Biochemist: The target is a diguanylate cyclase from an unclassified Acinetobacter, possibly just one domain of it, and the starting design is a 63-residue minibinder.

Target: MHERLKAKIAVAFIDIDCFKLYNDHYGHLEGDTALRLVAQKISSFFSRDSDIVARYGGEEFVIVSSLQNDAPPFIERAEKMRQAIYDLAIKHEKSKVSECVTVSLGVCTGVPPARSTPSLFTRKADAAMYQAKHLGGNNTVHTEF

Starting design: QPRRDINQKRISVELANGDRLEVEAFYSPGMSEATVRELLMLAMPGPAPRVDLRLARERAARQ

The predicted pose of the binder on its target:
């Protein structure tokens, strides 16, 4: 009997640090430009057939990835992506985190339960993102399920 | 370098509480929209964790 395929996955929640302050200071057109640049950068690091990137809620992104072939490791890709967004050097004069636009990430990796507790897996990723922001932003917090 | 084919589409995702969330999804053409919607539905934050965090922030802000 085949067990349920126990595919390891990653869920990452990503939020643009101080983005409401960005829009308040620079306006929505500049905000839309920054969102596009951030989305493009995220997509460039997560463009495999095993990756899904979605933007929701204005300045929030989620990544869902299958980790069957996790090379380079997902967390290393996520860290390089976070650094690459910082390296875009998009000025953010009102940020409480940095001199430029940054993101904070919460990552949960593991084999999701075979049954109906996807909310626990996503709750872990969301809590990790909250912790990344609590630790000062421009930061990744990784937890295993 | 060949042109990268990545679907960029707005997808409606139904959350466990029945709310609908509109997302802008980026995914490989080899993946069906139905599969993407299903995986996003599993990955999207549920209302319970965010409701709890929102209530905690509101209570802290009052104090």
């Amino acid at each position: 009997m085949h067990e349920r395929l126990k595919a390891k996955i990653a869920v990452a929640f990503i939020d643009i640090d101080c983005f409401k302050l960005y829009n308040d200071h620079y306006g929505h057109l500049e905000g839309d430009t920054a969102l596009r640049l951030v989305a493009q950068k995220i997509s460039s690091f997560f463009s495999r057939d095993s990756d899904i990137v979605a933007r929701y809620g204005g300045e929030e992104f989620v990544i869902v990835s299958s980790l069957q072939n996790d090379a380079p490791p997902f967390i290393e890709r996520a860290e390089k992506m976070r650094q690459a967004i910082y390296d875009l050097a998009i000025k953010h004069e009102k940020s409480k985190v940095s001199e430029c636009v940054t993101v904070s990430l919460g990552v949960c990796t593991g084999v999701p339960p075979a049954r109906s507790t996807p909310s626990l897996f996503t709750r872990k990723a969301d809590a990790a993102m909250y912790q990344a922001k609590h630790l000062g932003g421009n930061n990744t917090v990784h937890t295993e399920f | 370098q060949p042109r990268r084919d990545i679907n960029q589409k707005r997808i409606s995702v139904e959350l466990a509480n029945g709310d609908r969330l509109e997302v802008e999804a980026f995914y490989s053409p080899g993946m069906s929209e139905a599969t993407v919607r299903e995986l996003l539905m599993l990955a999207m934050p549920g209302p319970a964790p965010r409701v709890d965090l929102r209530l905690a922030r509101e209570r802290a802000a009052r104090q």

How does the binder sit?

Structural biologist: Its second strand pairs with a target strand, E24 and F26 making backbone hydrogen bonds to target R55 and V53. Its helix lays L39 and L40 against target I52 and L42 against target P118, while R50 forms salt bridges with target E60 and D126. All the structures and binding effects here are computed, and would need experiments to confirm them.

Biochemist: Binder S28, in a loop, touches and hydrogen-bonds to target D49. How does S28Y look for binding?

Structural biologist: Poor; predicted binding deteriorates, and the starting design remains the incumbent. The variant can't be placed reliably, so its contacts are unknown. A tyrosine ring may be too bulky for this spot.

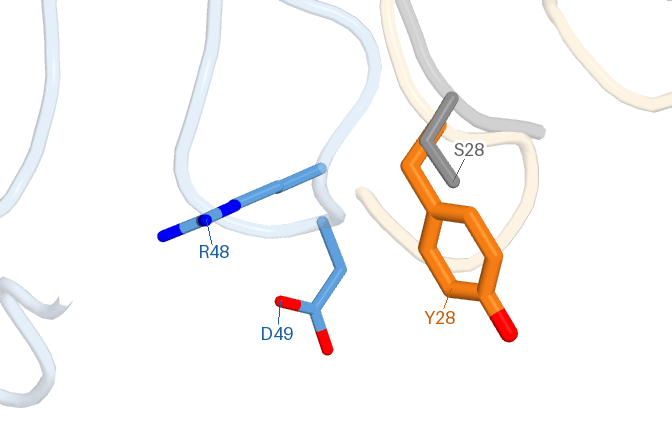
S28Y beside target R48 and D49, with the old side chain gray, the new one orange and target residues blue. Each close-up shows one of several predicted models, with close polar atoms joined by dashes; a bond that most other predictions lack is treated as absent in the text.

Biochemist: On the binder's second strand, E24 holds target R55 through both a backbone hydrogen bond and a salt bridge. Is the design a worse binder than the incumbent after E24M?

Structural biologist: Yes, it is predicted to bind worse, and no trustworthy pose emerges. Methionine can't supply the negative charge, which suggests the salt bridge helps align the paired strands at this stage.

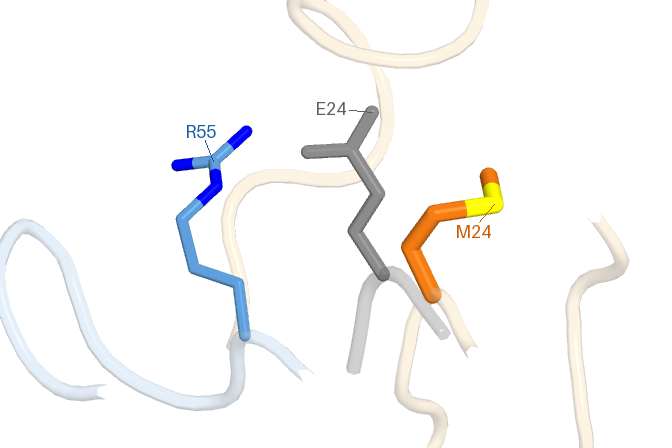
E24M shown with target R55.

Biochemist: Neither R3 in a binder loop nor G46 in its helix keeps contact with the target. What's the likely effect of R3M+G46L?

Structural biologist: Likely a gain in binding, so this becomes the incumbent. The pose shifts and binder R50 loses its salt bridge to target E60, yet neither new residue makes steady contact. Replacing glycine may stabilize the helix, but the contacts don't explain the gain, and neither change can be credited alone.

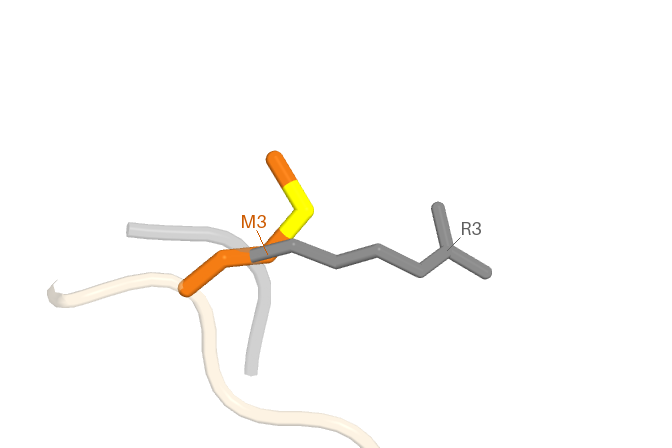
R3M, with the old binder laid onto the new pose and no target residue near enough to draw.

Biochemist: Binder P2 is a loop residue with no lasting target contact. Would the P2L variant bind more weakly than the incumbent, or more strongly?

Structural biologist: Probably neither; they are predicted to be roughly equal, and the incumbent stays. Leucine finds no partner on the target either.

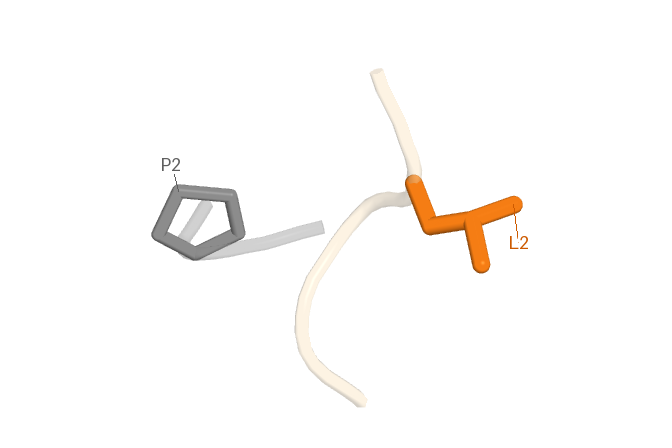
P2L, with no target residue within drawing range.

Biochemist: This round returns to binder S28, hydrogen-bonded to target D49, and includes helix residue R57, which has no steady partner. Does S28A+R57K weaken the interaction?

Structural biologist: No, the modelled interaction is essentially unaffected, and the pair isn't adopted. Alanine still rests against target D49, and binder K57 stays free. The hydrogen bond seems dispensable, so tyrosine's earlier trouble more likely comes from its size.

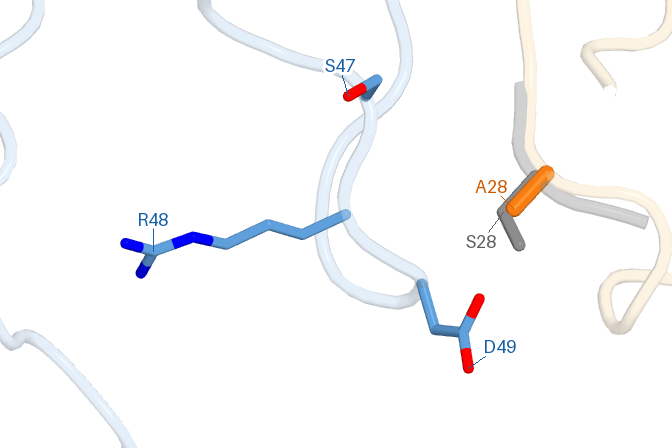
S28A alongside target S47, R48 and D49.

Biochemist: Binder F26, on the second strand, leans on target V53 and pairs with its backbone. How does F26Y look?

Structural biologist: Unremarkable, with predicted binding unchanged, so phenylalanine stays. Tyrosine keeps both interactions and reaches target A39 and S43, while binder R50 gains a hydrogen bond to target Y56. The added contacts bring no evident benefit.

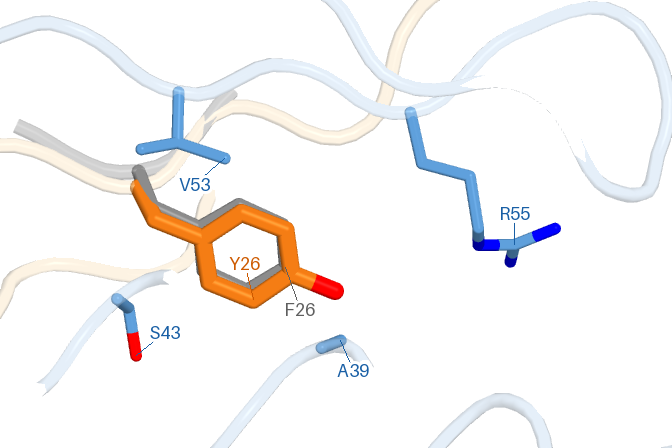
F26Y among target A39, S43, V53 and R55.

Biochemist: R54, in the binder's helix, has no consistent target contact. Does R54K make a worse binder than the incumbent?

Structural biologist: No, it is expected to bind about the same, and isn't kept. Lysine forms a salt bridge with target E59, but exposed ion pairs often barely repay the cost of shedding water, which may apply here.

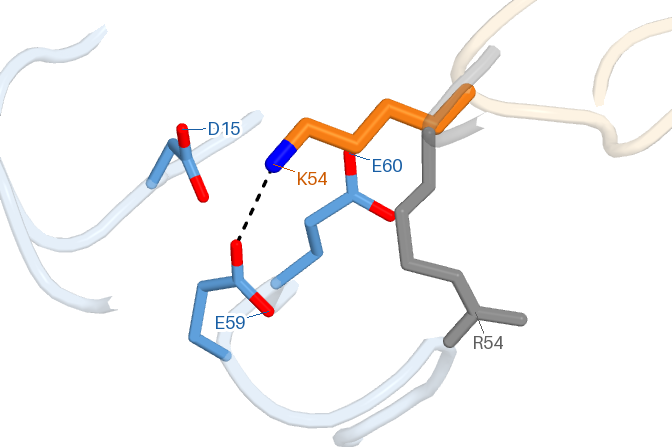
R54K near target D15, E59 and E60.

Biochemist: Binder A25, in the pairing strand, only grazes target V53 and A54. What's the likely effect of A25K?

Structural biologist: Likely a large loss in binding, so alanine stays. There is no dependable pose to inspect. My inference is that the methyl group faces a tight space where a long, charged side chain would disrupt strand pairing.

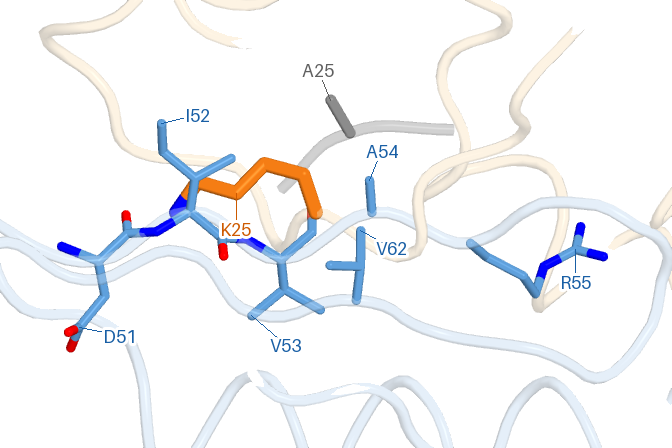
A25K laid onto the earlier design's pose, with target D51, I52, V53, A54, R55 and V62.

Biochemist: L42, in the binder's helix, sits against target P118. Would the L42F variant bind more weakly than the incumbent, or more strongly?

Structural biologist: More strongly, by prediction, and it becomes the incumbent. Phenylalanine touches target I9, P112, P118 and F121, and its backbone hydrogen-bonds to target T122. Binder A43 also meets target V64. The ring probably fills a hydrophobic hollow that leucine only partly occupies.

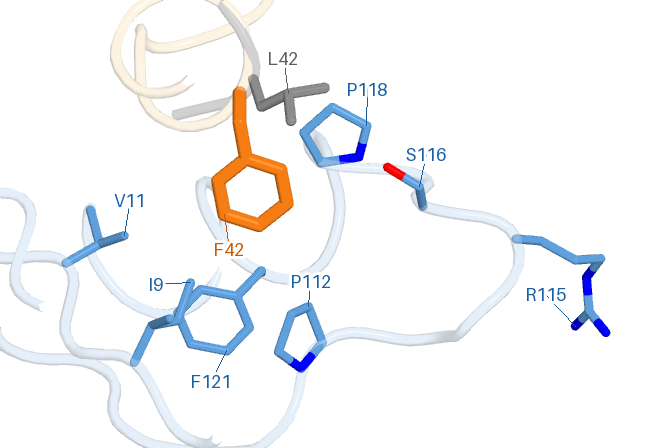
L42F with target residues including I9, V11, P112, P118 and F121.

Biochemist: Further along the binder's helix, P49 makes no stable contact. Does P49E weaken the interaction?

Structural biologist: No, the computed interaction tightens, and the change carries forward. Glutamate lies against target S119. Binder T35, E38 and L39 pick up target H2, while binder P45 leaves target Y56. Removing proline may relieve helix strain, and a negative charge may suit the nearby target R123.

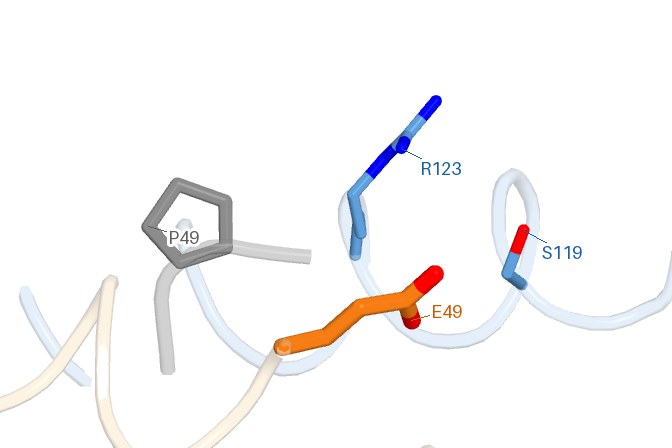
P49E next to target S119 and R123.

Biochemist: Binder Y27, on the second strand, just brushes target D51, and P47 in the helix has no steady partner. How does Y27W+P47I look?

Structural biologist: Promising: predicted binding improves, giving a new incumbent. Isoleucine nestles against target Y56 and V62, while tryptophan only skims target D51 and I52. The pose shifts, bringing binder L46 onto target V11 and binder M31 onto target S50 and D51, while binder I6, V23 and F26 give up some contact. Better coverage of the target's hydrophobic sheet is a plausible reason, though the two changes aren't separated.

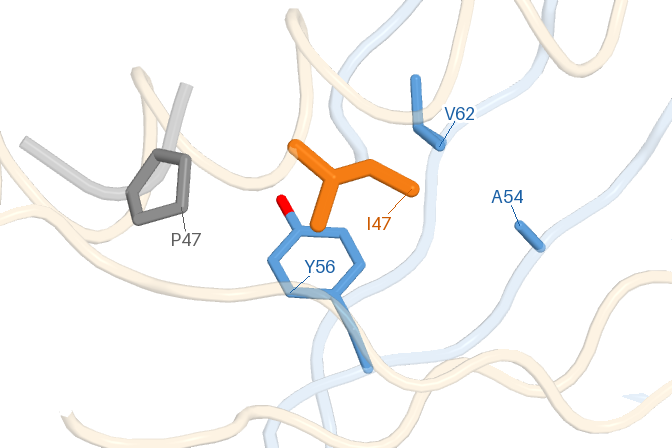
P47I with target A54, Y56 and V62.

Biochemist: In this incumbent, the binder's helix residue R54 forms a salt bridge with target E60. Does R54K make a worse binder now?

Structural biologist: No, predicted binding is about the same, and arginine stays. Lysine makes the same bridge, so either positive side chain seems to serve.

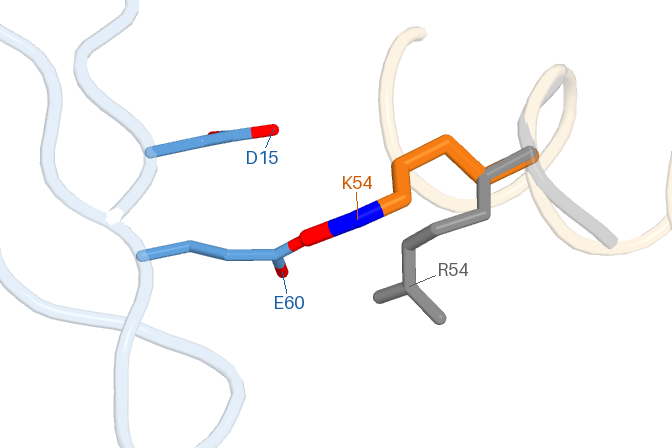
R54K beside target D15 and E60.

Biochemist: Binder R4, in a loop, has no regular contact, while L53 in the helix rests on target D126. What's the likely effect of R4P+L53R?

Structural biologist: Likely a large loss in binding, so both are dropped. Neither new residue holds on to the target. Some contacts return elsewhere, but binder L21 leaves target Y56 and binder E49 loses a hydrogen bond to target S119. Losing leucine's packing may unsettle the helix, although the proline could contribute.

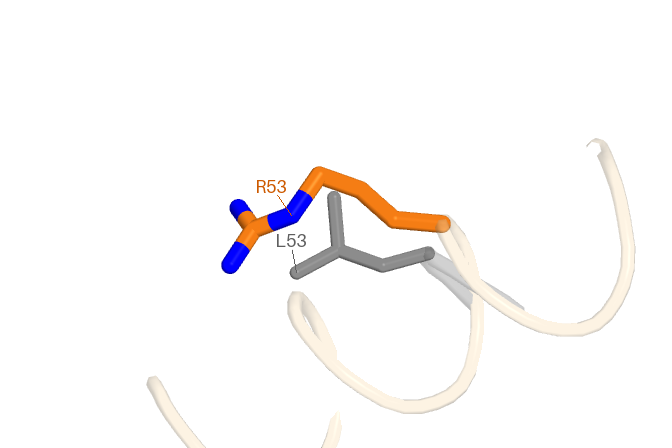
L53R, with no target residue close enough to show.

Biochemist: Binder L21, on the second strand, lies against target Y56, and E38 in the helix lightly touches target R4 and L5. Would L21Q+E38R bind more weakly than the incumbent, or more strongly?

Structural biologist: Far more weakly, the prediction says, so the incumbent stands. Glutamine merely grazes target G57, and arginine finds no steady partner. Binder R50 and R54 gain some packing, but R50 loses its hydrogen bond to target Y56. The cause could be lost hydrophobic cover on that tyrosine, a positive charge near target R4, or both.

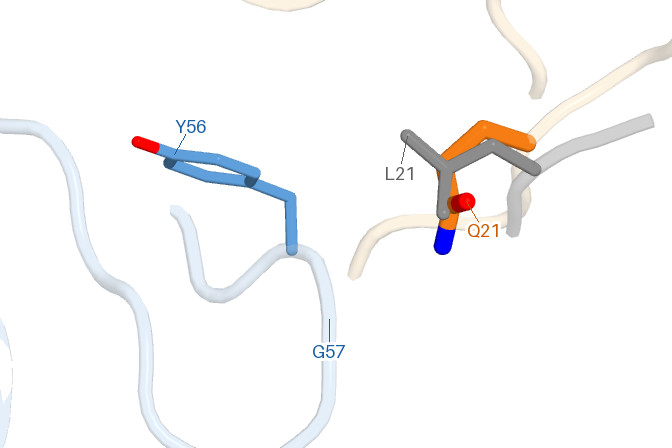
L21Q shown with target Y56 and G57.

Biochemist: The binder's loop residue P2 still lacks a partner, and E22 on its second strand only skirts target R55, Y56 and G57. Does P2L+E22P weaken the interaction?

Structural biologist: No, it is essentially unaffected in the model, and the incumbent remains. Leucine stays free, and proline brushes target R55 and Y56. It may be tolerated because it lies outside the stretch that pairs with the target's backbone.

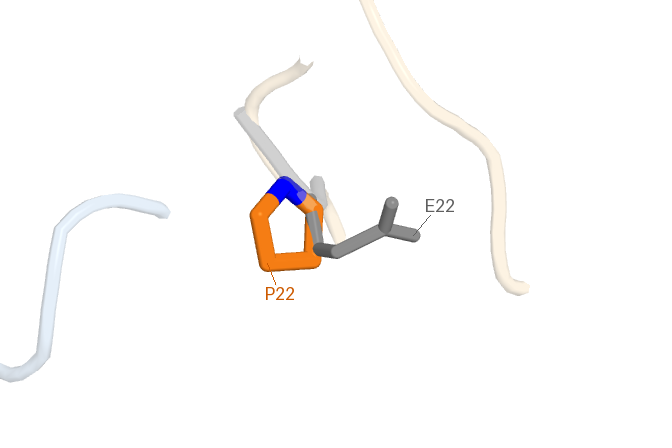
E22P, with no target residue near enough to be drawn.

Biochemist: In the binder's helix, F42 contacts target I9, P118 and F121, and L53 contacts target D126. How does F42W+L53K look?

Structural biologist: Poor; predicted binding deteriorates sharply, and neither change is kept. Tryptophan retains those partners and adds target P112, but lysine makes no steady contact. Despite some gains elsewhere, binder L21 and L46 come off target Y56 and V11, and binder E49 loses its hydrogen bond to target S119. Both rounds placing a positive charge at binder position 53 fare badly, which casts suspicion there, though neither isolates it.

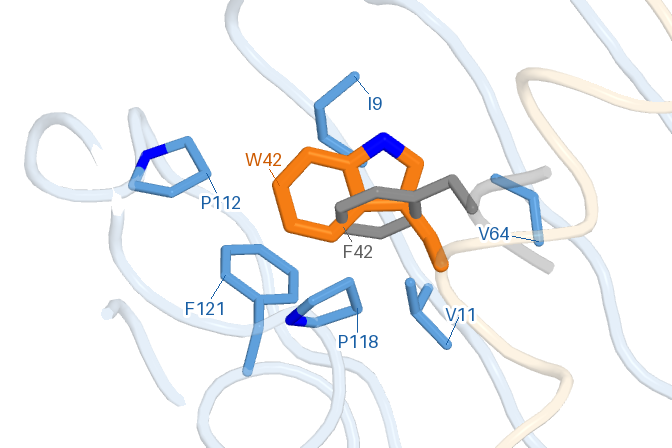
F42W amid target I9, V11, V64, P112, P118 and F121.

Biochemist: Which design comes out best overall?

Structural biologist: The one carrying R3M+Y27W+L42F+G46L+P47I+P49E. It is predicted to bind far better than the start, with a confidently modelled interface.

Its sequence: QPMRDINQKRISVELANGDRLEVEAFWSPGMSEATVRELLMFAMPLIAERVDLRLARERAARQ

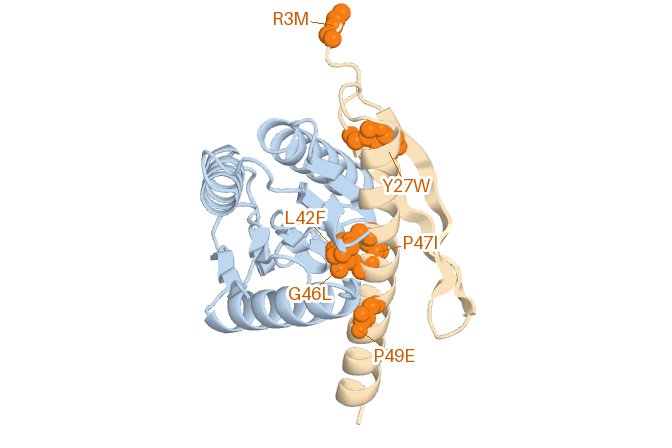
The whole final complex, with the target pale blue, the binder pale orange and side chains that differ from the start as orange spheres.

Biochemist: So what does this target want from a binder?

Structural biologist: The predictions favor a strand that pairs with target V53 and R55 through binder F26 and E24, with small side chains at binder positions 25 and 28.

They also favor broad hydrophobic cover. Binder M31, L39 and L40 gather on target I52, and binder L21, I47 and V51 on target Y56. Phenylalanine at binder position 42 fits against target I9, P118 and F121, with binder L46 alongside on target V11.

The polar edge suits complementary partners. Binder E49 hydrogen-bonds to target S119, and binder R50 bridges target D15, E60 and D126. Binder R54 and R57 join that acidic patch, and lysine appears to do equally well at 54.

On the binder, the predictions argue against lysine at 25, tyrosine at 28 and trading E24 for methionine. More tentatively, since these changes come in pairs, they discourage making L21 polar, making E38 positive, or replacing L53 with a basic residue, even though it sits beside a target aspartate.